# Fitting a nanobody to a DUF4440 domain-containing protein

A surface that mixes charged and hydrophobic side chains poses a chemical problem: a binder must cover the oily groups without stranding the charges away from water. This site on a Caenorhabditis DUF4440 domain-containing protein presented such a mixture across helix, strands and loops. Every structure and binding outcome described here was predicted by computation, and none was measured.

Target sequence: MASYTAQPNANNFPEAEAVLKPQFLACAKAADDEQWDVLEGFYHPHGVLVHKDKEAVYGNKAITAYVAKFAEASGKSVATFSNTKYGGTGDYLIVTTDVSTKTEKMGTVNAKILQIWKKEGDRHLIYHDEFEITA

Starting nanobody: EVQLVESGGGLVQPGGSLTLSCAASGFTVSDYVMAWYRQAPGKKRELVAGIFYNGVTFYADSVKGRFTISRDNAKNSVYLQMNSLRAEDTAVYYCAAISFTSGGKGGADYWGQGTLVTVSS

Folding the sequences together gives this model.
């Protein structure tokens, strides 16, 4: 049985990072700064947000509303990323990372994130955004 | 009809303990982030503790190490064990159910009527 993640094309990692890292960090900052119109612009109109093993939300507007509702509960927050890896090829670039988010109202919330960014014209948009809340 | 009914509040001395209960009906507690909030006189309502669907818990810094949230899916109930109580814990405590779903409609937020906890000598 083939591994789903075994041997992605290693030659694409530095190129994927160069393309994706600035956009990934800008997206994270938009969420931290609660700039919802800006955040919505990072998501593909047909993208999905997946709370792993729980639920999924379809479409950039609904995804942004979901994130905004979480921010309402958590209050002002600042995310810190670690173990970040970039990959993918052609029209689909991938970032996986751990995030530790310090929040005003909920303490520190940790998660694992997997995002797939799909090329649309001359830019990439988040097509799949999956997270899992961890201890 | 959705209901959240808190119980277990009362008068307790500093350093004491109290267990709050929240019985839910009309929905399944494991489908929501279940949380306890509190509101002291003249203050805004604040999150105290919560529990995600997968059992991961979170706490406000002011109660971490003293309070424990738990969930009993069979009884459709959520609990808050409060230890080492202090005068600043005096508040009305509310059980809440929070959903972050879906389709731009927003999730339903449900609130109980509250139970008073007074920490006084």

Residues are numbered sequentially along each chain, not by an antibody scheme. The nanobody, which served as the first lead, used all three binding loops. In CDR1, Asp31 formed a salt bridge with target Lys54. In CDR2, Phe52 lay against target Phe70 and Ile133. In CDR3, Phe100 covered target Tyr66, Lys69 and Phe70, while Asp109 paired with that same lysine.

## G103F

The candidate carrying G103F was predicted to bind far worse than the starting nanobody. Gly103 in CDR3 had no stable target contact, and the mutant could not be placed reliably. The loop may have needed glycine's flexibility or small size.

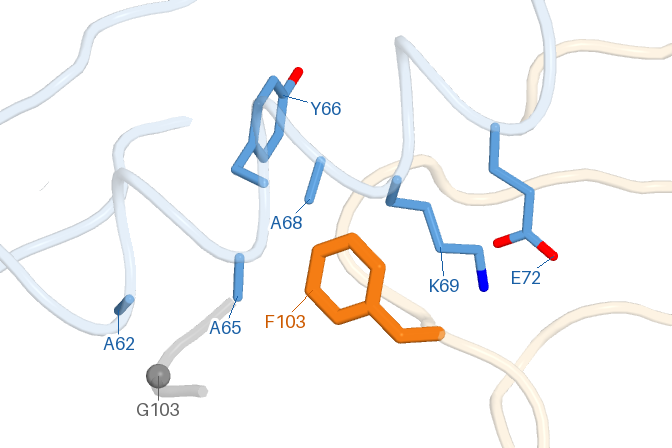
G103F on the earlier pose, with the old residue gray, the new orange, and target residues including Ala65, Tyr66 and Lys69 blue. Here and below, any dashes link polar atoms that lie close in one sampled model; the text follows the consensus of the predictions, so the two can differ.

## S30Q and G107W

Predicted binding improved after S30Q and G107W. Binder position 30 lost its backbone hydrogen bond to target Lys54, while position 107 exchanged one to target Lys69 for packing against target Ala73 and Lys105. Binder Gly106 gained a backbone hydrogen bond to target Glu72, and binder Phe52 lost contact with target Phe70. The new packing may have outweighed the losses, but neither mutation was tested alone. This candidate became the current lead.

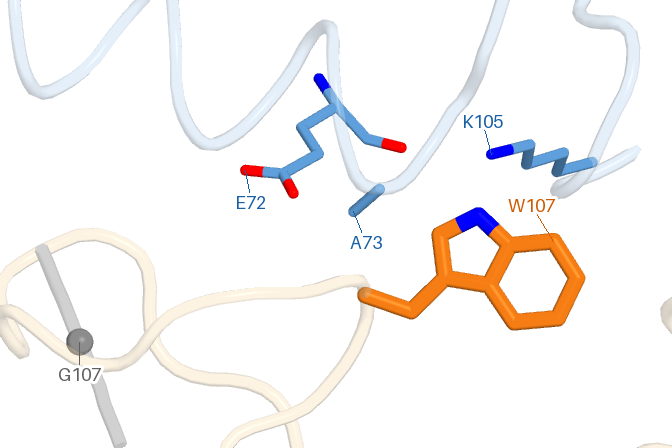
G107W near target Glu72, Ala73 and Lys105, with the old binder overlaid on the new pose.

## K105P

The modelled interface with K105P was likely far worse than the current lead's. Binder Lys105 had only grazed target Glu72, yet the mutant had no dependable pose. Proline restricts the backbone, which perhaps did not suit this version of CDR3.

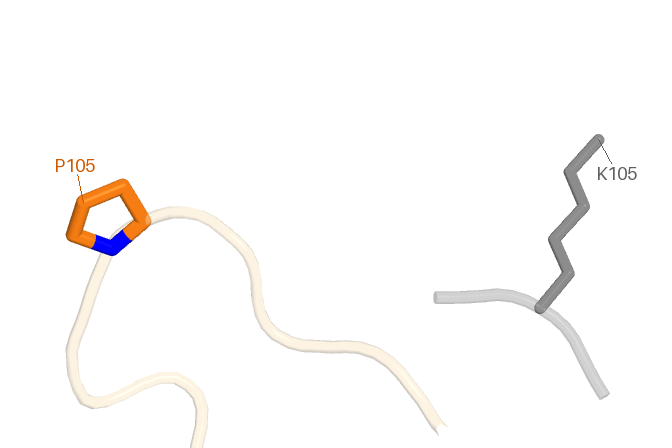
K105P on the earlier pose, with no target residue near enough to draw.

## S99N

With S99N, the nanobody fell far below the current lead in predicted binding. Serine and asparagine at this CDR3 position both made a backbone hydrogen bond to target Lys69, so the contacts did not explain the decline.

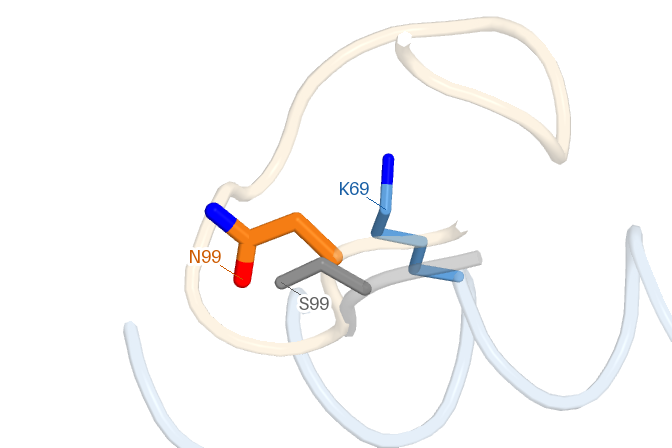
S99N beside target Lys69.

## G104Y and K105D

Computed binding deteriorated sharply after G104Y and K105D. These CDR3 positions lost their slight contacts with target Lys69 and Glu72, respectively, and binder Tyr53 lost a hydrogen bond to target His51. Tyrosine may have distorted the loop, or aspartate may have repelled the glutamate.

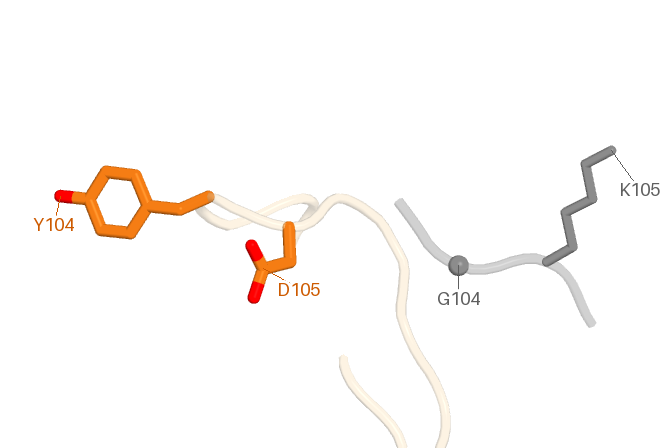
G104Y and K105D, with the old binder overlaid on the new pose and no target residue near enough to draw.

## V33L

V33L gave a predicted interface much poorer than the current lead's. Val33 in CDR1 had brushed target Met106, whereas leucine made no lasting contact. Binder Phe52 also lost its packing against target Val109, and binder Tyr53 its hydrogen bond to target His51, suggesting that the larger side chain disturbed CDR2.

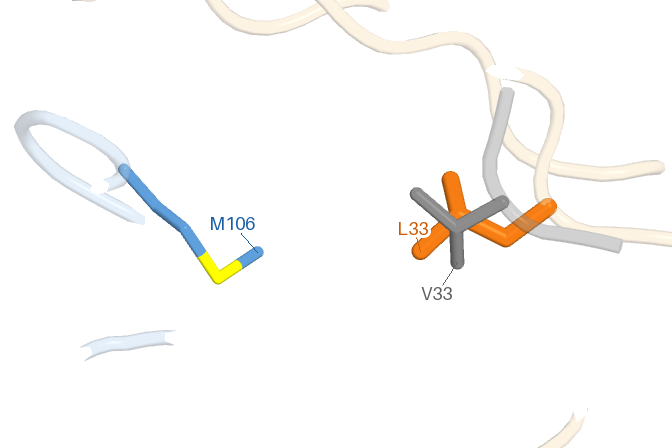
V33L beside target Met106.

## S102Y and K105W

The candidate carrying S102Y and K105W was predicted to underperform the current lead by a wide margin. The original CDR3 residues had lightly touched target Lys69 and Glu72, respectively. No convincing pose emerged with two aromatic replacements, possibly because the loop could not accommodate their bulk.

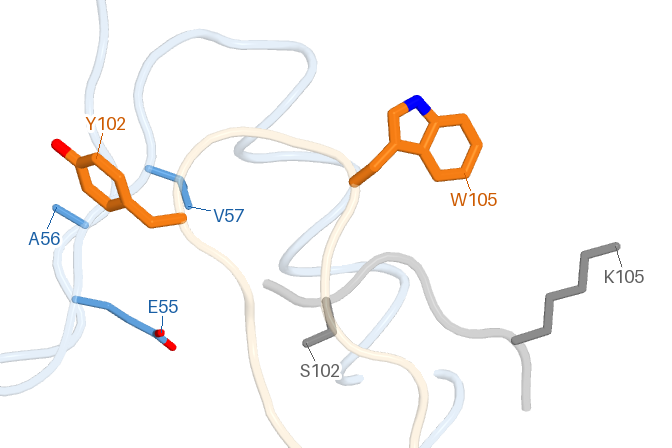
S102Y and K105W on the earlier pose, with target Glu55, Ala56 and Val57.

## S99N, T101A and K105P

Modelled binding improved after S99N, T101A and K105P, and all three were carried forward. In CDR3, Asn99 kept the backbone hydrogen bond to target Lys69, Ala101 retained threonine's packing against target Tyr66 but not Glu55, and Pro105 made no stable contact. Binder Ser102 gained a hydrogen bond to target Lys69, binder Trp107 packed against target Glu72, and the backbones of binder Tyr59 and target Gly107 formed a hydrogen bond. Binder Tyr53 lost its bond to target His51.

S99N and K105P had each been strongly unfavorable alone, so the effects were not additive. The smaller alanine may have let the loop accommodate them, although T101A was never isolated.

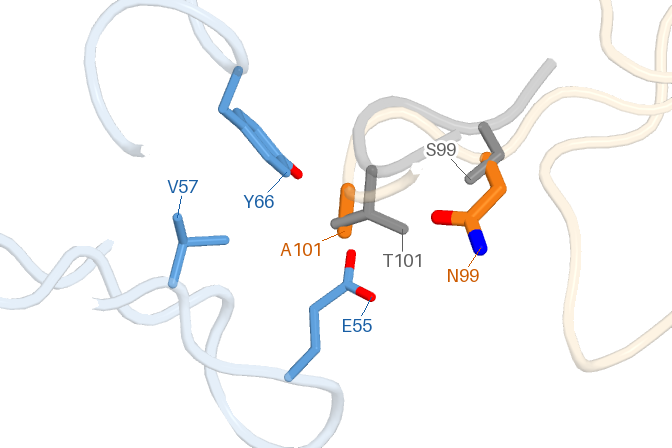
T101A and S99N with target Glu55, Val57 and Tyr66.

## Y59L, N99S and D109S

With Y59L, N99S and D109S, the computed interface was likely far inferior to the current lead's. Binder Tyr59 and Asn99 had made backbone hydrogen bonds to target Gly107 and Lys69, and the mutant could not be positioned with confidence. Losing binder Asp109's salt bridge to that lysine was a plausible but unproven cause.

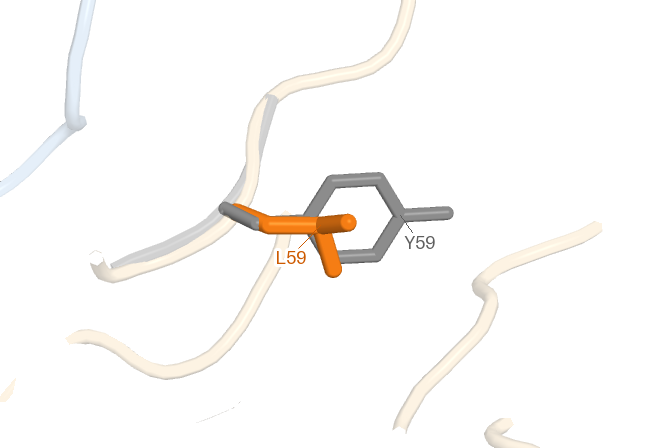
Y59L on the earlier pose, with no target residue near enough to draw.

## N54S

The N54S candidate trailed the current lead in predicted binding. Asn54 in CDR2 had hydrogen-bonded to the backbone of target Ile133, which serine scarcely reached. Although also polar, serine was probably too short to replace the amide.

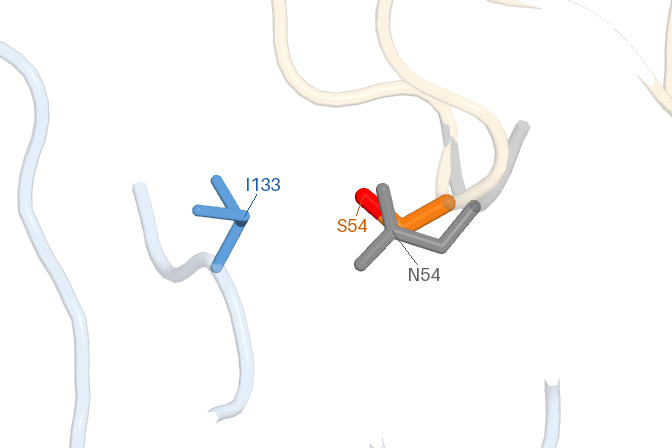
N54S beside target Ile133.

## F100W

Predicted binding fell steeply after F100W. Binder Phe100 had nestled among target Tyr66, Lys69, Phe70 and Ala73, and tryptophan yielded no reliable pose. This helical patch apparently fitted a phenyl ring better than the larger indole.

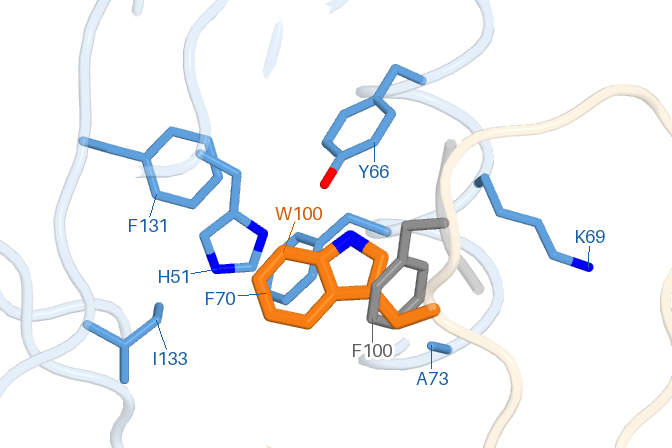
F100W with target residues including Tyr66, Lys69, Phe70 and Ala73.

## F52E, V56W and A101I

The interface with F52E, V56W and A101I was expected to be far weaker than the current lead's. Binder Phe52 had contacted target Val109 and Ile133, binder Val56 target Ile133 and Thr134, and binder Ala101 target Tyr66. The mutant's placement was uncertain. A charge facing hydrophobic residues, or crowding at the other two positions, could have been responsible.

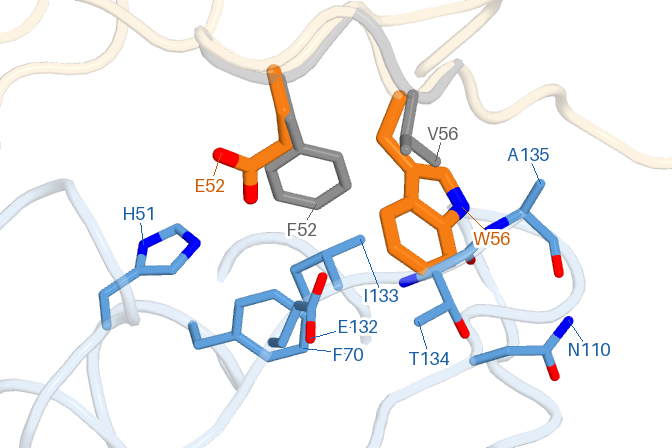
F52E and V56W on the earlier pose, with target residues including Phe70, Ile133 and Thr134.

## N99T and A101L

Carrying N99T and A101L, the nanobody was predicted to bind much less well than the current lead. These CDR3 positions had supplied a backbone hydrogen bond to target Lys69 and packing against target Tyr66. No trustworthy pose remained, perhaps because one or both branched replacements crowded the loop.

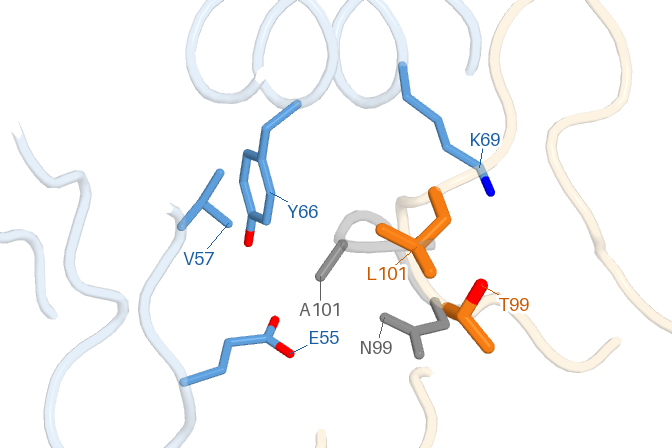
N99T and A101L on the earlier pose, with target Glu55, Val57, Tyr66 and Lys69.

## F100P, G106P and D109F

Computed binding worsened greatly after F100P, G106P and D109F, and no clear pose was found. CDR3 lost the ring that covered the target helix, a flexible glycine near target Lys69 and Glu72, and the charge that paired with that lysine. Any of these could have contributed.

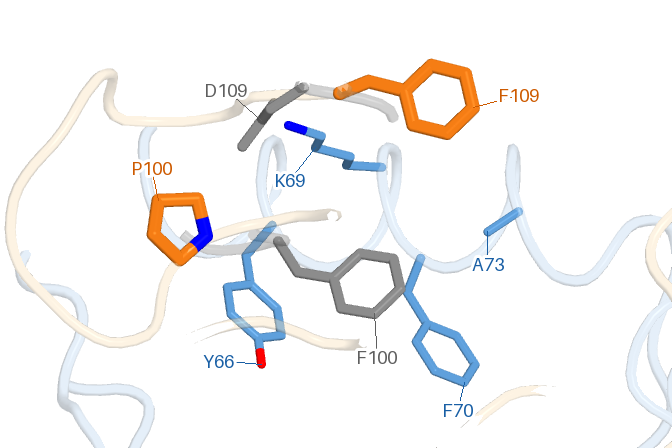
F100P and D109F on the earlier pose, with target Tyr66, Lys69, Phe70 and Ala73.

## V56P and A101G

The modelled interface with V56P and A101G was likely much worse than the current lead's. Binder Pro56 preserved valine's contacts with target Ile133 and Thr134, but binder Gly101 only skimmed target Glu55 and Tyr66. Removing alanine's methyl group may have cost useful packing on the tyrosine, though proline could have shared the blame.

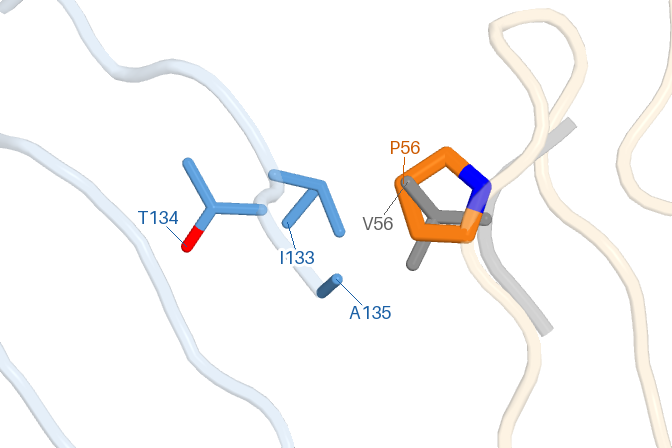
V56P beside target Ile133, Thr134 and Ala135.

## W107P

The candidate carrying W107P far outperformed the current lead in predicted binding and replaced it. Binder Trp107 had rested against target Glu72, whereas proline packed against target Ala73. Its compact, nonpolar ring may have suited the small alanine while steadying CDR3.

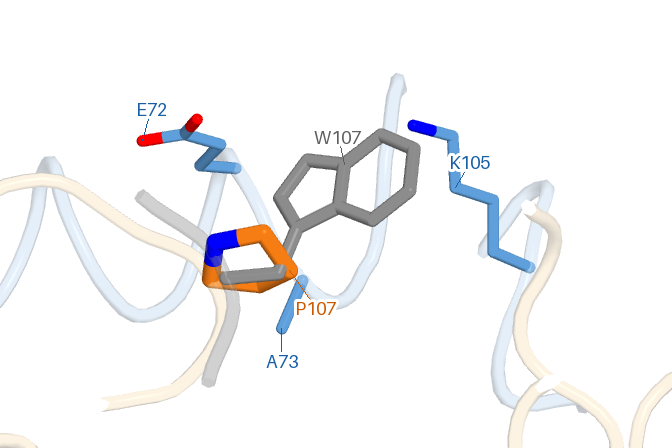
W107P with target Glu72, Ala73 and Lys105.

## F52L

Modelled binding deteriorated severely after F52L. In the current lead, Phe52 spanned target Phe70, Val109 and Ile133, but leucine reached only Ile133. Binder Val56 also lost its packing against target Ile133 and Thr134, and binder Asn99 its backbone hydrogen bond to target Lys69. Hydrophobicity without the ring's breadth seemed insufficient.

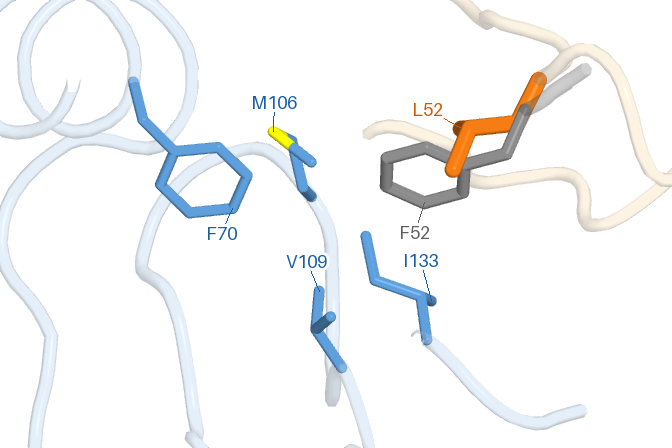
F52L with target Phe70, Met106, Val109 and Ile133.

## V56P

V56P alone gave a predicted interface poorer than the current lead's. Both residues packed against target Ile133, Thr134 and Ala135, so the contacts offered no explanation. Proline may have strained the CDR2 backbone.

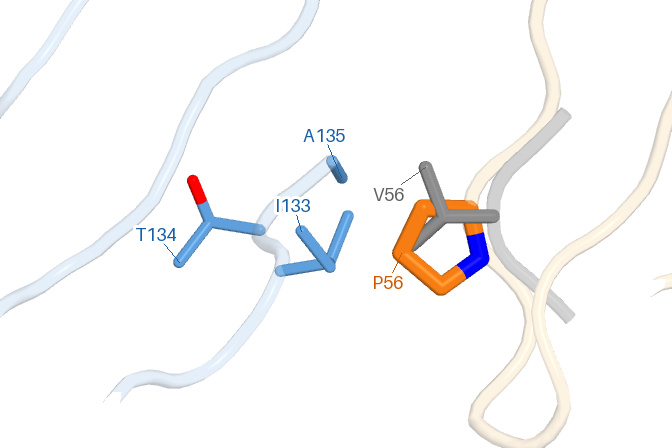
V56P with target Ile133, Thr134 and Ala135.

## The resulting nanobody and the target's preferences

The best design was the candidate produced by W107P. It differed from the start by S30Q, S99N, T101A, K105P and G107P, had a confidently modelled interface, and was predicted to bind far better.

Final sequence: EVQLVESGGGLVQPGGSLTLSCAASGFTVQDYVMAWYRQAPGKKRELVAGIFYNGVTFYADSVKGRFTISRDNAKNSVYLQMNSLRAEDTAVYYCAAINFASGGPGPADYWGQGTLVTVSS

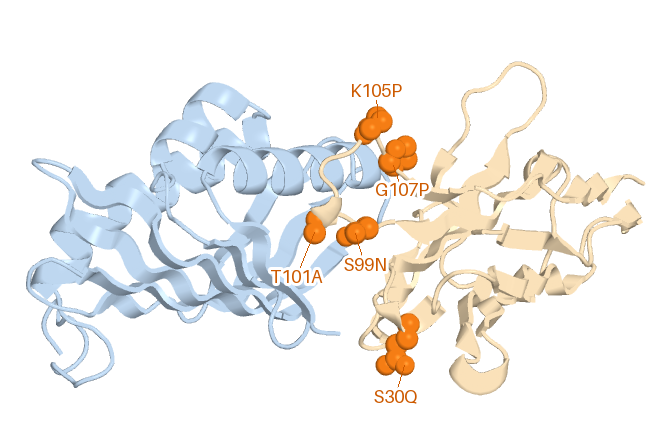
The final complex, with the target pale blue, the binder pale orange and side chains that differ from the start as orange spheres.

The predictions favored two phenylalanine anchors on the binder: Phe52 across target Phe70, Val109 and Ile133, and Phe100 against the target helix. Compact nonpolar binder residues accompanied them, with Val56 on target Ile133 to Ala135, Pro107 on target Ala73 and, less certainly, Ala101 on target Tyr66.

Among polar contacts, they favored an amide at binder position 54 long enough to reach the backbone of target Ile133. The best design also surrounded target Lys69 with its Asn99 backbone, Ser102 and negatively charged Asp109. Its Asp31, Leu47, Tyr53 and Phe58 made further contacts but were never varied.

The predictions disfavored shrinking binder Phe52, enlarging Phe100 or Val33, placing proline at position 56, and adding aromatic bulk at positions 102 to 105, although that last evidence came mostly from paired mutations. Proline in CDR3 depended on its position and neighbors, so changes in this loop were best judged in combination.